User: What surface does the minibinder cover on this target, a dirigent protein from Amborella trichopoda?

Target: MRGHSTAMAVAVLLLFSSHMATSNTESWREILGLQKEKVSHLHFYFHDVITGKNPTSIAVAGANTTLTSPTFFGLVNVVDNTLTKGPKPTSKLIGRGQGFFASSSQSEISFFMAINFVFMEGKFNGSTLTMVGRNPIMHKEREMTVVGGSGAFRLARGYAIAKTFVSDLRTKNAIVEYHITVIHF

Starting binder: YVFTKKERKKIAKYQAFFRFGAAVANKKGGDFNDDDLFLLKAFMKAFDDLDDDDDDDFDFDDE

The predicted pose of the binder on its target:
Amino acid sequence: MRGHSTAMAVAVLLLFSSHMATSNTESWREILGLQKEKVSHLHFYFHDVITGKNPTSIAVAGANTTLTSPTFFGLVNVVDNTLTKGPKPTSKLIGRGQGFFASSSQSEISFFMAINFVFMEGKFNGSTLTMVGRNPIMHKEREMTVVGGSGAFRLARGYAIAKTFVSDLRTKNAIVEYHITVIHF
Amino acid sequence: YVFTKKERKKIAKYQAFFRFGAAVANKKGGDFNDDDLFLLKAFMKAFDDLDDDDDDDFDFDDE
């Protein structure tokens, strides 16, 4: 009797412990979505407004030699730019690009970019992508890295292609077309 | 270093020219070459020389 009851109690305890461990592991995998990866493609227009009453891009720092540099080497801008579905400024607002860029080359017009794309509508509403990279703006296409994100884009990775869509010296607005390929769960 | 109002106005003008050069490069269907950069720099210098006539009443006026 004693050996039979003790063996059954131990077996029940072992099964319970195994069930709890397995259940916890599966819950974390489901929360993080680590079992399936998918690819999303995003397309939007980034509006860089440097003048006027409400600029979205402002120069905040530089070196004492920045203004004599032909590339403005050392200049730092902070940005809070709109993201739109179409190229017109009045197109549907889908989010904001927030971060900074620095003039990071002594020999060409090239920026180090660090931008969070913050989505404010659609299926990715409340999620972000983080883009970091080299942006030589005089090139037709510029590739930068998607290094991560938040929400739907947690643990994301990918790349962004930037193309200058329009720039008008009278309005001083720049519109940059972005195509983003992102791998995420 | 903190920029003065005059310096911020100069920065904005040059940033607009940089963005204009980027748009020209995109329309040409190729990258911005050394000749394009030289011409852009020369244009920016000429434009900056015109602004020197306006030193005493420096105002970032977009009205």
């Amino acid at each position: 009797m004693r050996g039979h009851s003790t063996a059954m109690a131990v077996a029940v305890l072992l099964l319970f412990s195994s069930h709890m461990a397995t259940s916890n592991t599966e819950s974390w995998r489901e929360i993080l979505g680590l079992q399936k990866e998918k690819v999303s493609h995003l397309h939007f227009y980034f509006h860089d407004v440097i003048t006027g009453k409400n600029p979205t891009s402002i120069a905040v720092a530089g070196a004492n030699t920045t203004l004599t540099s032909p590339t403005f080497f050392g200049l730092v801008n902070v940005v809070d730019n709109t993201l739109t579905k179409g190229p017109k400024p009045t197109s549907k607002l889908i989010g904001r690009g927030q971060g900074f860029f620095a003039s990071s080359s002594q020999s060409e017009i090239s920026f180090f970019m660090a931008i969070n794309f913050v989505f404010m509508e659609g299926k990715f509403n409340g999620s972000t992508l983080t883009m970091v990279g080299r942006n030589p703006i005089m090139h037709k296409e510029r590739e930068m890295t998607v290094v991560g994100g938040s929400g739907a884009f947690r643990l994301a990775r990918g790349y962004a292609i930037a193309k200058t869509f329009v720039s008008d010296l009278r309005t001083k607005n720049a519109i940059v077309e972005y195509h983003i390929t992102v791998i995420h769960f | 270093y903190v920029f003065t109002k005059k310096e911020r106005k100069k920065i904005a003008k040059y940033q607009a020219f940089f963005r204009f050069g980027a748009a020209v490069a995109n329309k040409k269907g190729g990258d911005f070459n050394d000749d394009d950069l030289f011409l852009l720099k020369a244009f920016m210098k000429a434009f900056d020389d015109l602004d020197d006539d306006d030193d005493d009443d420096f105002d970032f006026d977009d009205e």

Reply: The site spans several strands, their neighbouring loops and a bit of helix, mixing hydrophobic side chains with polar and charged ones. All structures and binding changes here are a computational model's predictions rather than observations.

User: What does editing the binder's Asp59 to Gly do?

Reply: Predicted affinity is about the same. The edit removes a charge from a loop, but the binder has no reliable placement on the target before or after. The starting sequence remains the best design so far.

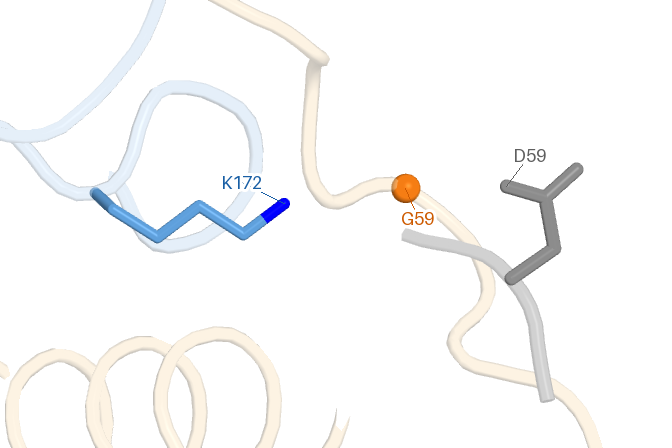
Asp59 to Gly near target Lys172, with the old binder laid onto the new pose, the old side chain gray, the new residue orange and the target blue. Only one of the repeated predictions is pictured each time, with dashes for its possible hydrogen bonds; the text counts only contacts that most of the models share.

User: And Phe20 to Leu?

Reply: Predicted affinity hardly moves, so the edit is dropped. With either hydrophobic residue at this spot in the first helix, the pose is too uncertain to interpret.

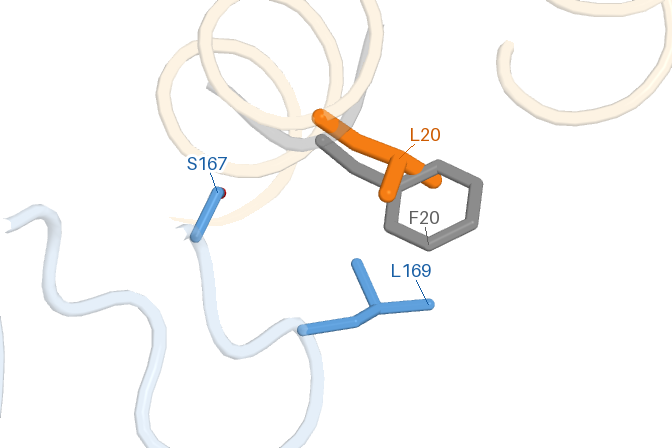
Phe20 to Leu, with target Ser167 and Leu169.

User: What about Tyr14 to Arg?

Reply: No real change in affinity is expected. Trading a ring for a positive charge in the first helix leaves the placement unresolved, and Tyr14 stays.

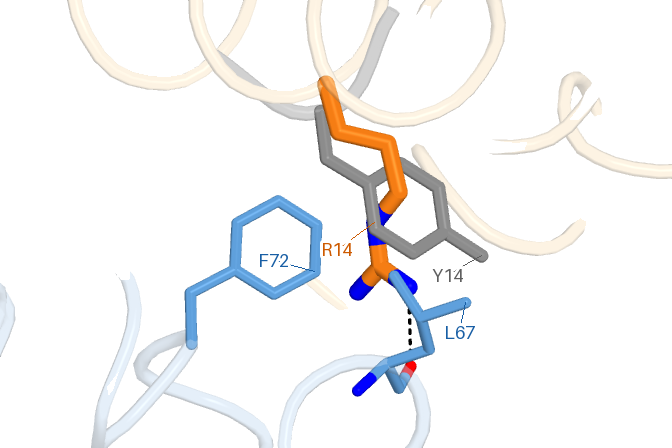
Tyr14 to Arg, with target Leu67 and Phe72.

User: How do Gly30 to His and Lys41 to Ala fare together?

Reply: Predicted affinity stays level. These edits, in a loop and the second helix respectively, yield no trustworthy pose, and neither is kept.

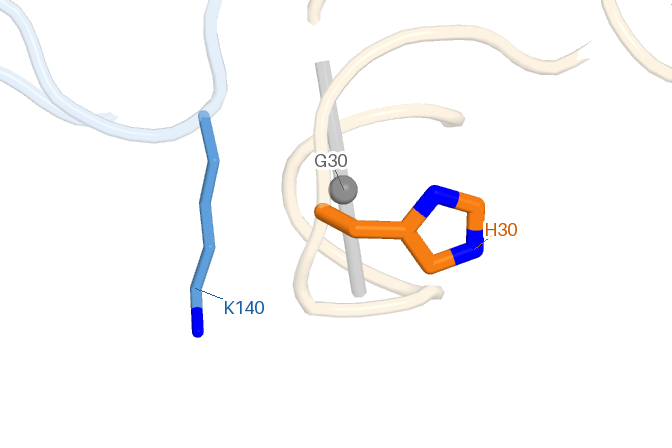
Gly30 to His, with target Lys140.

User: What comes of Gln15 to Leu, Ala22 to Ser and Lys41 to Gln?

Reply: Predicted affinity rises, making this the best design so far. The binder now has a credible pose. In its first helix, Leu15 rests against the target's hydrophobic Ile50, Leu75 and Phe111. Ser22 lies against target Met138 and hydrogen-bonds to Arg142, Thr164 and the backbone of Ile137 and His139. Binder Gln41 makes no consistent contact.

A greasy side chain on a greasy patch and a hydroxyl among polar partners are both plausible reasons, though this round cannot separate the edits.

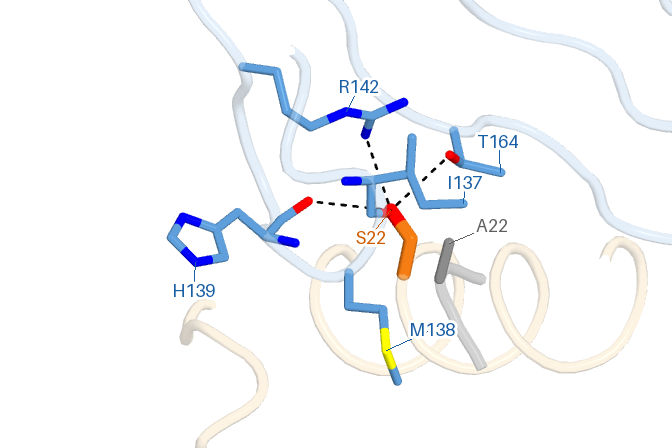
Ala22 to Ser, with target Ile137, Met138, His139, Arg142 and Thr164.

User: On that design, what does Asn26 to Ala do?

Reply: It is expected to enhance affinity and is carried forward. Asn26, in the first helix, touches target Lys140 and hydrogen-bonds to the backbone of Thr164, whereas alanine sits against target Lys163.

Elsewhere, binder Phe18 gains packing with target Thr71, and Ser22 with target Ile137. Binder Ala12, Leu15 and Ala16 lose their respective contacts with target Lys172, Phe111 and Ser167. The smaller residue may let the helix settle in a way that outweighs the lost hydrogen bonds.

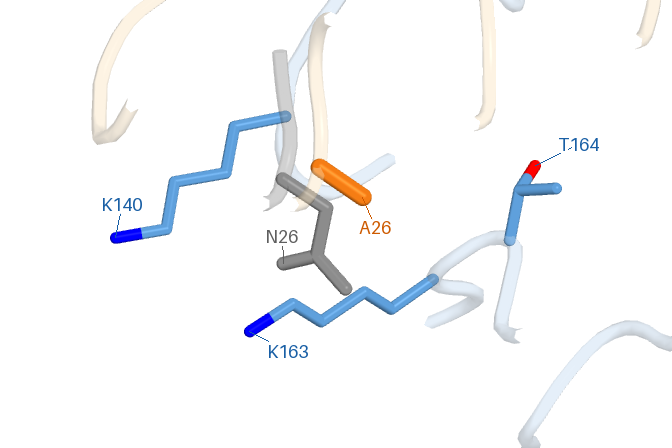
Asn26 to Ala, with target Lys140, Lys163 and Thr164.

User: What if Leu15 to Gln and Ser22 to Ala restore the original residues there?

Reply: Predicted affinity falls, so Leu15 and Ser22 stay. Gln15 still meets target Leu75 and adds a hydrogen bond to Asn77. Ala22 still touches target Ile137 and Thr164 but lacks serine's hydrogen bonds to them. Binder Phe3 picks up target Gly62, while Lys10 loses its bond to the backbone of target Leu67.

The cost probably comes from the missing hydroxyl, a polar amide on a hydrophobic patch, or both.

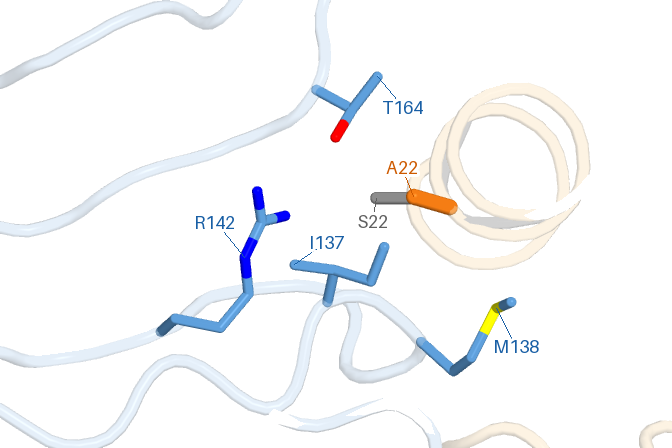
Ser22 to Ala, with target Ile137, Met138, Arg142 and Thr164.

User: How does Tyr14 to Val turn out?

Reply: Predicted affinity rises, and valine joins the best design so far. Both residues lean on target Phe72, so the differences lie elsewhere. Binder Lys10 now also reaches that ring, Ala16 regains its backbone hydrogen bond to target Ser167, and Ala23 meets target Thr164. A compact hydrophobic side chain may let the helix seat more closely along its length.

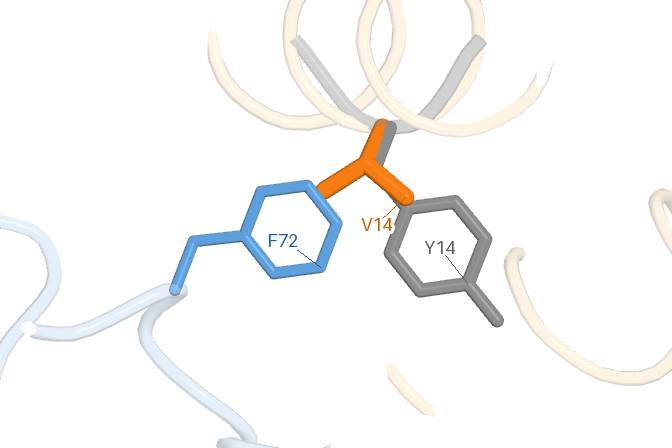
Tyr14 to Val, with target Phe72.

User: What does Asp59 to Gly do in this setting?

Reply: Predicted affinity is essentially unchanged, and the edit is set aside. Neither loop residue holds a lasting contact with the target. A hydrogen bond from binder Gln41 to the backbone of target Pro70 disappears at no evident cost.

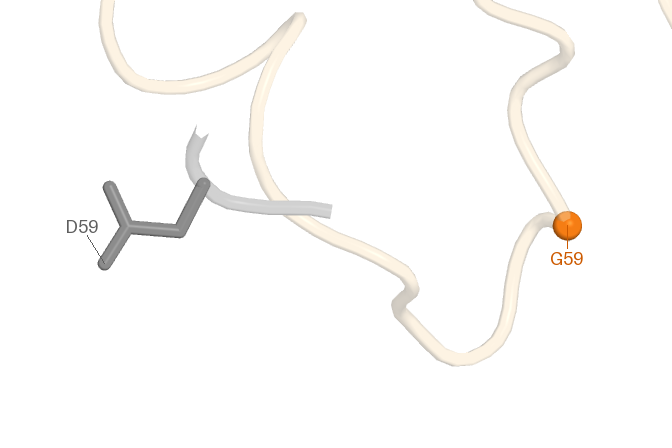
Asp59 to Gly, with the old binder laid onto the new pose and no target residue near enough to draw.

User: And a round with Phe18 to Asn, Ala26 to Glu and Leu40 to Met?

Reply: Predicted affinity falls sharply, and all three are discarded. The binder no longer has a dependable pose. Beforehand, its Phe18 covers target Thr71, Phe72 and Ile109, Ala26 touches target Lys163, and Leu40, in the second helix, meets target Met138.

Asparagine may be a poor substitute for a ring on that largely hydrophobic patch, and glutamate may be too bulky at position 26, but no single edit can be blamed.

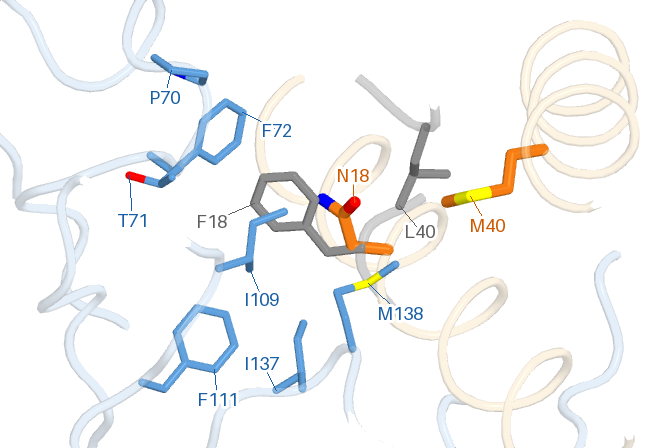
Phe18 to Asn and Leu40 to Met, with target residues including Thr71, Phe72, Ile109 and Met138.

User: What about Ala16 to Lys, Ala23 to Val and Ala26 to Val?

Reply: Together they are expected to reduce affinity greatly, so the alanines stay. Ala16 touches target Lys172 and bonds through its backbone to Ser167. Ala23 lies against target Thr164 and Val166, and Ala26 against target Lys163. After the edits, the binder cannot be placed with confidence.

This helix face seems to sit too near the target's strands for larger residues, and Lys16 might also repel target Lys172. Each edit's share is unknown.

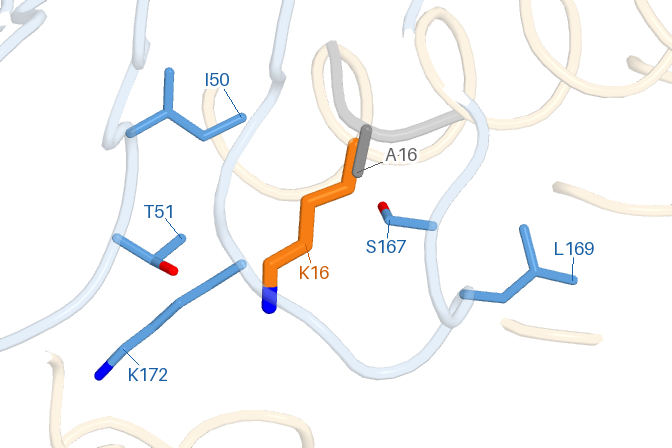
Ala16 to Lys, with target Ile50, Thr51, Ser167, Leu169 and Lys172.

User: What happens with Gly30 to Asn plus Asp59 to Gly?

Reply: Predicted affinity rises, and both are carried forward. Binder residue 30 only grazes target Lys140 either way, and residue 59 still has no stable partner. Binder Phe18 gains target Met138, while binder Ala26, Leu37 and Gln41 lose target Lys163, Ile109 and Pro70, respectively.

Since Asp59 to Gly alone makes little difference on the same design, Asn30 or the pairing is the likely cause. The contacts do not clearly explain why.

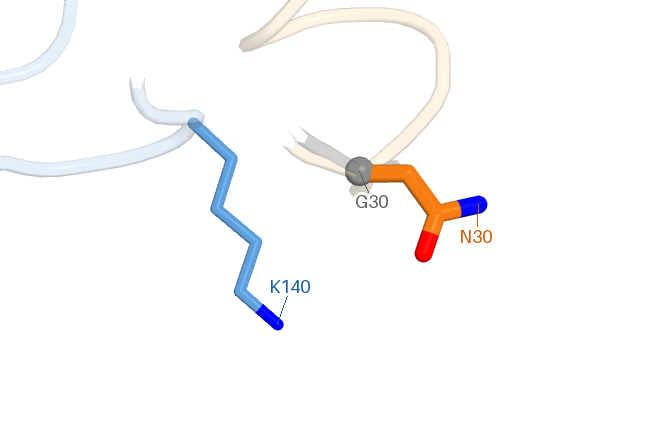
Gly30 to Asn, with target Lys140.

User: How about Phe17 to Val with Phe20 to Tyr?

Reply: The pair is expected to enhance affinity and gives the best design so far. Both first-helix phenylalanines press on target Leu169. Val17 only brushes it, while Tyr20 keeps that packing and the backbone hydrogen bond to target Ser167. Binder Lys10 loses its bond to the backbone of target Leu67. With no new contact, the gain is unexplained and cannot be assigned to either edit.

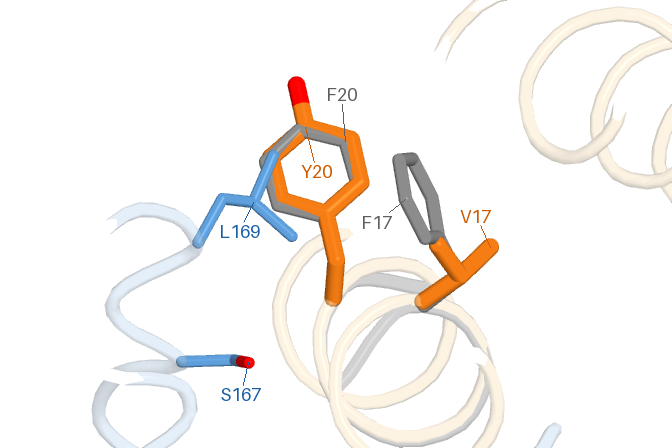
Phe20 to Tyr and Phe17 to Val, with target Ser167 and Leu169.

User: What does Phe47 to Tyr do?

Reply: Predicted affinity rises, and the edit is kept. Phe47, in the second helix, rests against target Leu169 and Lys172. Tyrosine retains the packing with Leu169 and hydrogen-bonds to its backbone and to Lys172. Binder Lys10 also recovers its bond to target Leu67. The hydroxyl probably helps because it finds polar partners while the ring still covers a hydrophobic side chain.

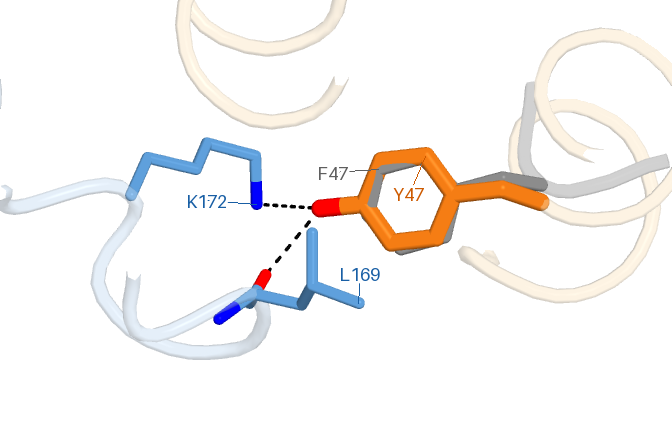
Phe47 to Tyr, with target Leu169 and Lys172.

User: And Gly21 to Arg?

Reply: Predicted affinity falls steeply, so glycine stays. Gly21, in the first helix, scarcely reaches target Met138. Arginine packs against it, but binder Leu40 loses its own contact with that methionine. Leu15 also loses target Ile50, and Ser22 its hydrogen bond to target Arg142, although Phe32 gains target Ile109. The long, charged side chain seems to make its contact by unsettling the surrounding interface.

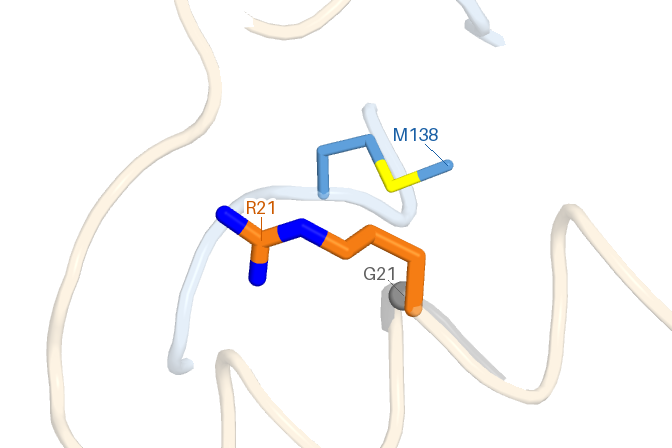
Gly21 to Arg, with target Met138.

User: Which design is best overall?

Reply: It is the one from the Phe47 to Tyr round: YVFTKKERKKIAKVLAVFRYGSAVAAKKGNDFNDDDLFLLQAFMKAYDDLDDDDDDDFGFDDE

It carries Tyr14 to Val, Gln15 to Leu, Phe17 to Val, Phe20 to Tyr, Ala22 to Ser, Asn26 to Ala, Gly30 to Asn, Lys41 to Gln, Phe47 to Tyr and Asp59 to Gly. Its predicted affinity is far above the starting design's, and its interface is modelled with confidence.

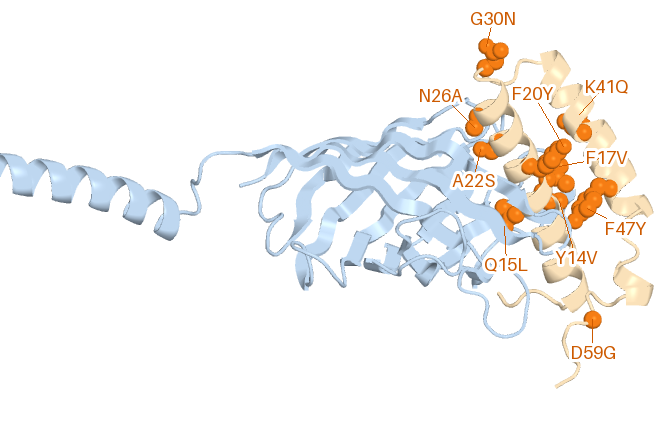
The final complex, with the target pale blue, the binder pale orange and side chains that differ from the start as orange spheres.

User: So what does this target want from a binder?

Reply: The predictions favor a first helix that carries most of the interface with hydrophobic side chains. Binder Ile11, Val14 and Leu15, helped by Phe3 in a loop, cover the target surface around Ile50, Phe72 and Leu75. Binder Phe18, Phe32 and Leu40 gather around target Met138.

Polar groups are favored where they have partners. Ser22 hydrogen-bonds to target Ile137, Arg142 and Thr164, and Tyr47 to target Leu169 and Lys172. Binder Arg19 and Asp51 form salt bridges with target Asp48 and Lys172, respectively, though no round tests them.

Where the helix runs close to the target, the predictions favor small residues: glycine at binder position 21 and alanine at 16, 23 and 26. They argue against adding bulk or charge there, putting polar residues at 15 or 18, or removing the hydroxyl at 22. Of those warnings, only the ones for positions 21 and 26 have support from single edits, so the rest are less certain.